# Changing a nanobody against PilZ

The target is the pilus assembly protein PilZ from Cellvibrionales: MKNNGGGIRSGILNLSLQSVEELYSCYMPFLKNSGLFIPTRKQFSLGDDVFVLLELLEETDKIPLTGKIVWISPVGSSGHRRQGVGIEFPDETSEMLVSKIETHLAGLLSSDRPTYTL

The starting nanobody, numbered sequentially along its chain like the target: QVQLVESGGGLVQTGDSLRLSCAASGRNSKPLIMGWFRQAPGKERELVAAIGYAGGSTYYADFAKGRFTISRDNAKNMLYLRMSSLKPEDTAVYYCAAHNYVDISTKAEDYDYWGQGTQVTVSS

All structures and changes in binding described here are computational predictions, not observations.

## Y53G/N100D

Does Y53G/N100D make this binder stickier to the target? Yes, it is predicted to be far stickier. In CDR2, Y53 rests against target S16 and Q18, whereas G53 makes backbone hydrogen bonds to target S16 and E55. In CDR3, N100 only grazes target P39, but D100 forms a salt bridge and a backbone hydrogen bond with target R82.

The binder also shifts. Its K30 gains contact with target Q18 and a salt bridge to E22, while a few contacts elsewhere are lost, including that of binder L32 with target S16. Removing the ring may let CDR2 approach more closely, and the acid complements arginine, but neither change can be credited alone. This becomes the working design.

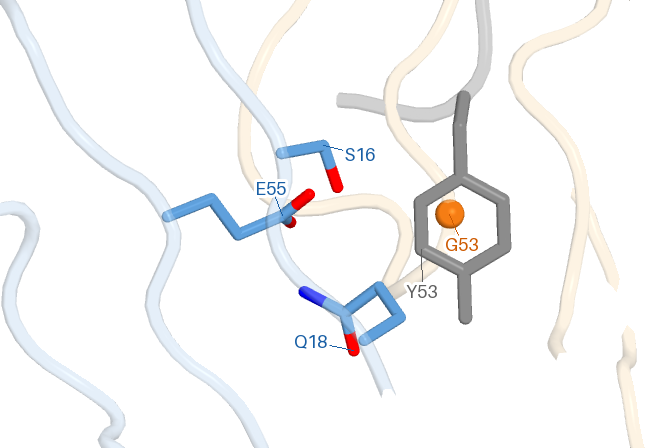
Y53G with target S16, Q18 and E55, showing the old side chain in gray, the new one in orange and target residues in blue. Throughout, dashed lines are the polar contacts of just the one model drawn; the text goes by what most predictions agree on, which may be fewer bonds.

## K30R

Would the K30R variant bind more weakly than the working design, or more strongly? Much more weakly, according to the prediction. K30, in CDR1, lies against target Q18 and pairs with E22 on a target helix. With arginine, the binder cannot be placed reliably. The positive charge is preserved, so the size or shape of the side chain may matter. K30 stays.

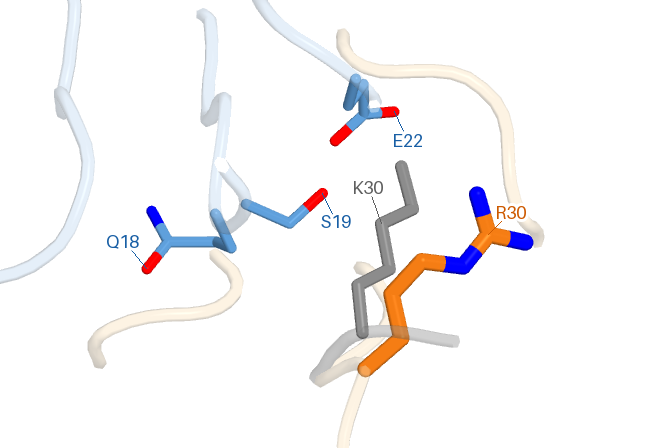
K30R with target Q18, S19 and E22.

## V102L

Imagine a binder that differs from the working design only by V102L. How would its affinity compare? The computed affinity is roughly unchanged. V102, in CDR3, hydrogen-bonds backbone to backbone with target S16 and P39, and nestles against L17, I38 and P39. Leucine keeps all of this and also reaches target E22, while binder K30 loses touch with target Q18. The site seems to tolerate a slightly larger hydrophobic group without rewarding it, and valine remains.

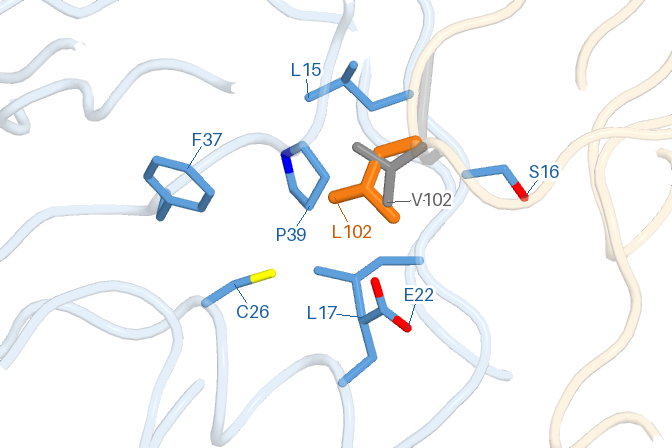
V102L with target L15, S16, L17, E22, C26, F37 and P39.

## S29N/S57E

Is the binder stickier with S29N/S57E? No, it is predicted to be far less sticky. S29 in CDR1 only brushes target S19, while S57 in CDR2 makes a backbone hydrogen bond to target E55. The variant has no dependable docked position. A glutamate beside target E55 could be repelled, though S29N may also contribute. Both serines stay.

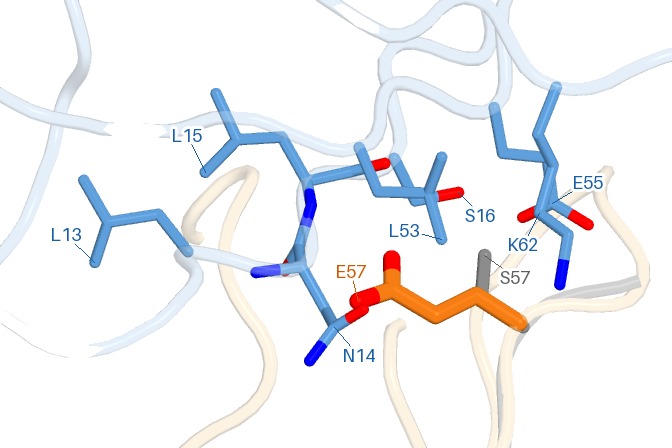
S57E, with the variant laid onto the earlier pose, near target L13, N14, L15, S16, L53, E55 and K62.

## G56H

Would G56H weaken binding or strengthen it? Strengthen it, the model predicts. G56, in CDR2, makes backbone hydrogen bonds to target E55 and K62. Histidine gives up the bond to K62, keeps the one to E55 and adds close contact with that glutamate. A polar ring plausibly suits this acidic neighbor, covering surface that glycine cannot. H56 joins the working design.

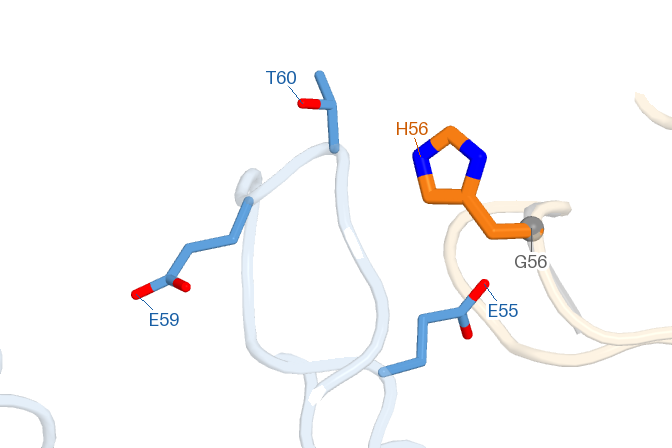
G56H with target E55, E59 and T60.

## K30R/D100N

Suppose the working design carries K30R/D100N. How does its affinity compare? It is expected to be much lower. Binder K30 and D100 form salt bridges with target E22 and R82 respectively, and with both replaced, no trustworthy complex emerges. Neutral asparagine cannot form a salt bridge, which may matter, but this design cannot separate the two effects. Neither change is kept.

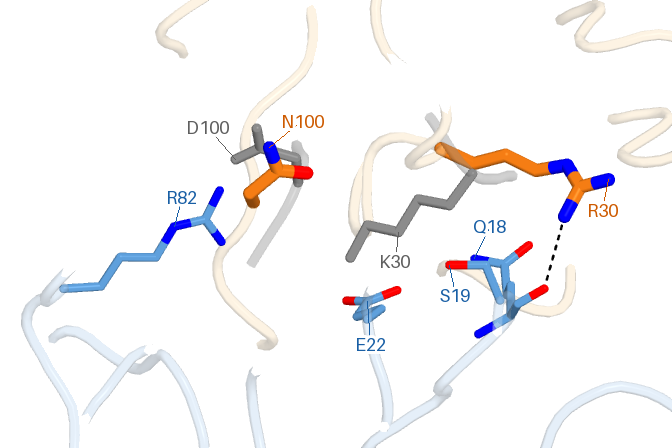
K30R/D100N with target Q18, S19, E22 and R82.

## K30R with H56 in place

Does K30R alone make the H56-containing binder stickier? No, less sticky in the model. R30 retains the salt bridge to target E22, but loses lysine's contact with Q18 and comes close to target R82. Repulsion between the arginines may explain why lysine is preferred, and K30 stays. The predicted loss is milder than with K30R/D100N, which suggests that D100 is useful.

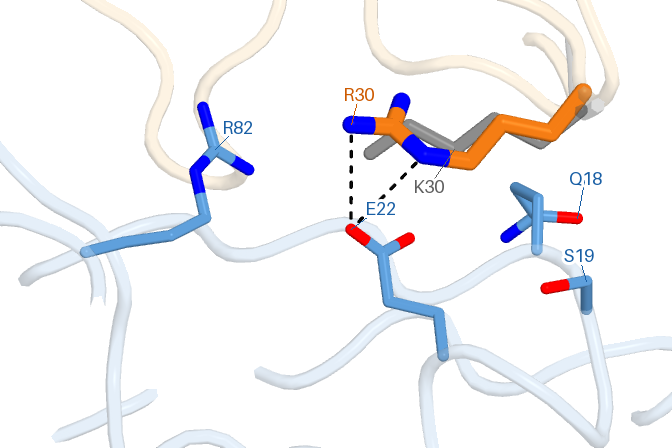
K30R with target Q18, S19, E22 and R82.

## G52R

Would the G52R variant bind more weakly or more strongly? Far more weakly, by the calculation. G52, in CDR2, just skims target S16 and E55. Arginine meets target N14 instead, and the binder shifts. CDR3 picks up contacts with target L15, K42 and Q83, but binder K30 loses its salt bridge to target E22, and binder I33 leaves target S16. There is probably too little room for a large side chain in the earlier arrangement, so glycine is retained.

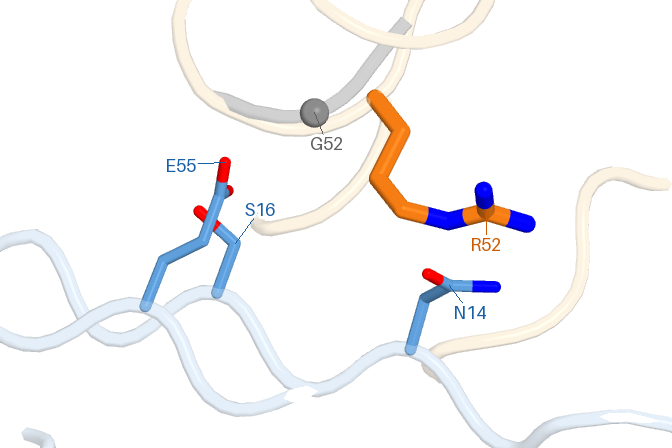
G52R with target N14, S16 and E55.

## A54G/S57E

Picture the working design with A54G/S57E. Where would its affinity stand? Much lower, the prediction says. Both CDR2 residues make backbone hydrogen bonds to target E55, and A54 also sits against it. The variant's placement is too uncertain to read new contacts. Both designs containing S57E fare poorly, consistent with repulsion between acids, but here losing alanine's methyl group or loosening the loop could also matter. Neither change carries forward.

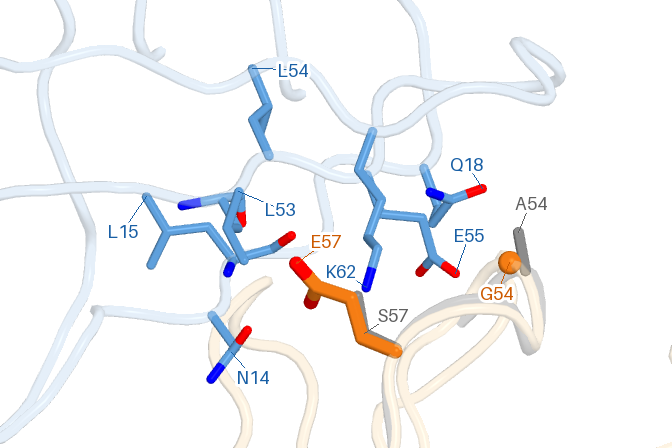
A54G/S57E, with the variant laid onto the earlier pose, near target N14, L15, Q18, L53, L54, E55 and K62.

## G52L/S57V

Does G52L/S57V give a stickier binder? No, the modelled binder is far less sticky. G52's light contact with target S16 and E55, and S57's hydrogen bond to E55, give way to contacts with target N14. The binder moves and gains some interactions, such as its H56 with target K62, but again loses those of K30 with target E22 and I33 with target S16. The resemblance to G52R suggests crowding at position 52, although valine may share the blame. The working design is unchanged.

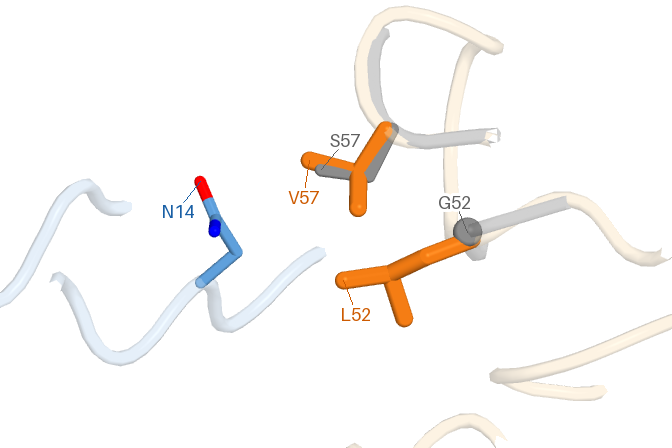
G52L/S57V beside target N14, with the old binder laid onto the new pose.

## D103H

Is binding weaker or stronger with D103H? It is predicted to be much weaker. D103, in CDR3, touches and hydrogen-bonds to target T40 and forms a salt bridge with K42. With histidine, the model finds no convincing binding arrangement. A bulkier, largely neutral ring is probably a poor substitute for a short acid beside this positively charged loop. D103 stays.

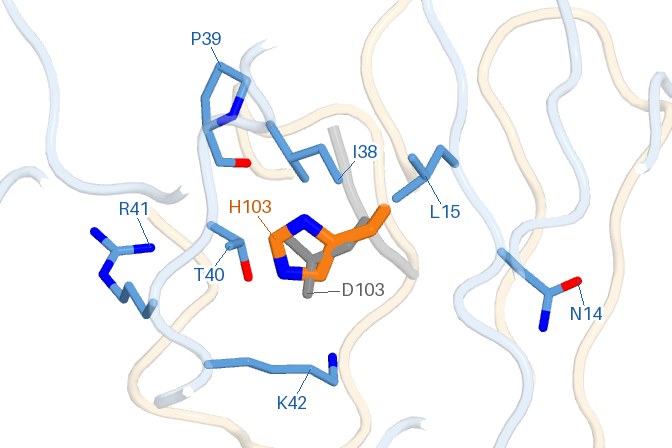
D103H, with the variant laid onto the earlier pose, near target N14, L15, I38, P39, T40, R41 and K42.

## Y101F

Consider a binder that differs only by Y101F. How would its affinity compare? The computed affinity is higher. Y101, in CDR3, lies against target P39, T40, R41 and R82. Phenylalanine keeps the first three contacts and drops the one with R82. Tyrosine's hydroxyl may be costly to shield from water without a hydrogen-bond partner, though the contacts alone do not explain the gain. F101 enters the working design.

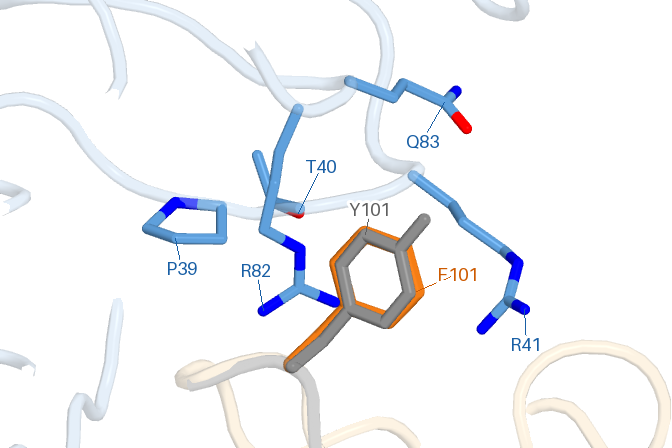
Y101F with target P39, T40, R41, R82 and Q83.

## V102E

Does V102E make the binder stickier? No, it is expected to be far less sticky. Valine sits among target L17, I38 and P39, with its backbone bonded to S16 and P39. Glutamate leaves the binder without a reliable placement. Since leucine is tolerated here, the likely problem is burying a charge among hydrophobic residues. V102 is kept.

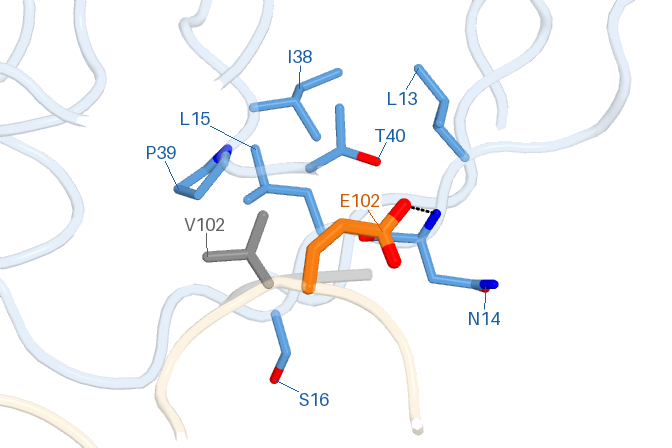
V102E with target L13, N14, L15, S16, I38, P39 and T40.

## S105L

Would the S105L variant bind more weakly or more strongly? More weakly, the model suggests. S105, in CDR3, makes only glancing contact with target K42, whereas leucine presses against it. The added contact does not by itself explain the loss, but a hydrophobic group may be a poor neighbor for a lysine that pairs with binder D103. Serine remains.

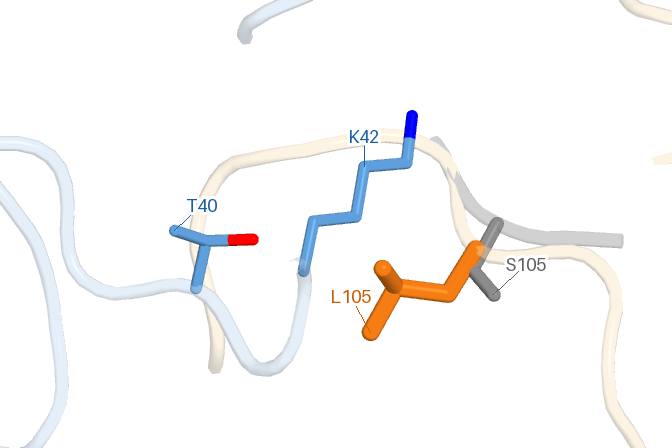
S105L with target T40 and K42.

## G52I/F101Y

Imagine the working design with G52I/F101Y. How would its affinity compare? It is predicted to be much lower. G52 lies close to target S16 and E55, and F101 covers target P39, T40 and R41, but the variant has no credible docked structure. Tyrosine at 101 is less favorable, yet earlier designs dock with it. That points to crowding by isoleucine as an additional cause, in line with the other replacements at 52. Both changes are dropped.

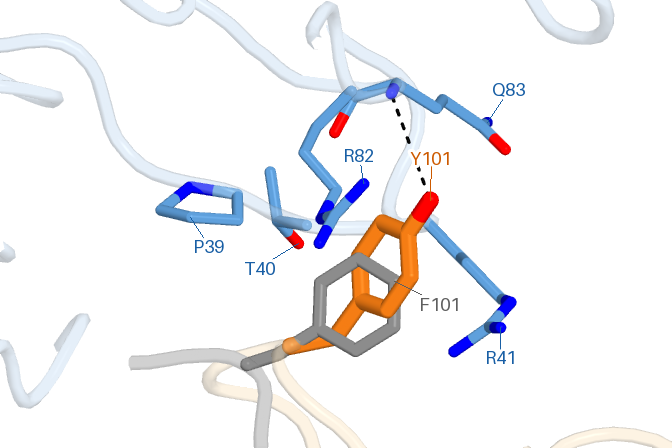
F101Y with target P39, T40, R41, R82 and Q83.

## The resulting nanobody

The best design carries Y53G/G56H/N100D/Y101F. Its interface is modelled with confidence, and it is predicted to bind far better than the starting nanobody.

Its sequence is: QVQLVESGGGLVQTGDSLRLSCAASGRNSKPLIMGWFRQAPGKERELVAAIGGAGHSTYYADFAKGRFTISRDNAKNMLYLRMSSLKPEDTAVYYCAAHDFVDISTKAEDYDYWGQGTQVTVSS

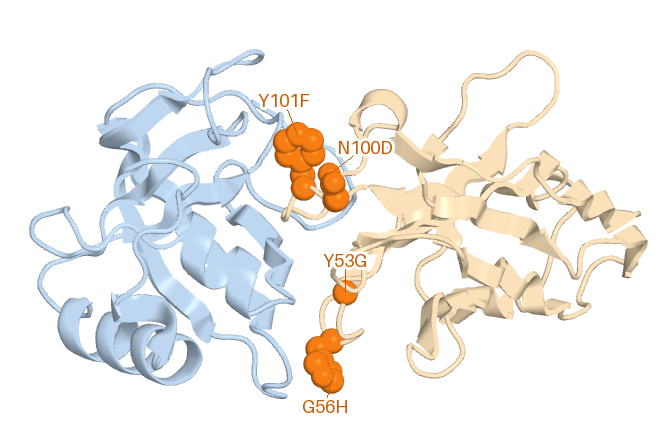
The whole final complex, with the target in pale blue, the binder in pale orange and side chains that differ from the start as orange spheres.

## What PilZ wants from a binder

In CDR3, the predictions favor hydrophobic residues flanked by acids. Phenylalanine at binder position 101 covers target P39 to R41, and valine or leucine at 102 fits against target L17, I38 and P39. Binder D100, D103 and D112 pair with target R82, K42 and R41 respectively. Backbone hydrogen bonds from binder V102 to target S16 and P39, and from binder I104 to target N14, hold the loop alongside the target's strands.

In CDR2, the predictions favor a close approach, with the backbone of binder residues 53 to 57 hydrogen-bonding to target E55. The best design has glycines at 52 and 53 and histidine at 56. In CDR1, lysine at 30 is the preferred partner for target E22.

The predictions argue against bulk at binder position 52, arginine at 30, glutamate at 102, histidine at 103 and leucine at 105. Replacing S57 or D100 also looks risky, although neither is replaced on its own.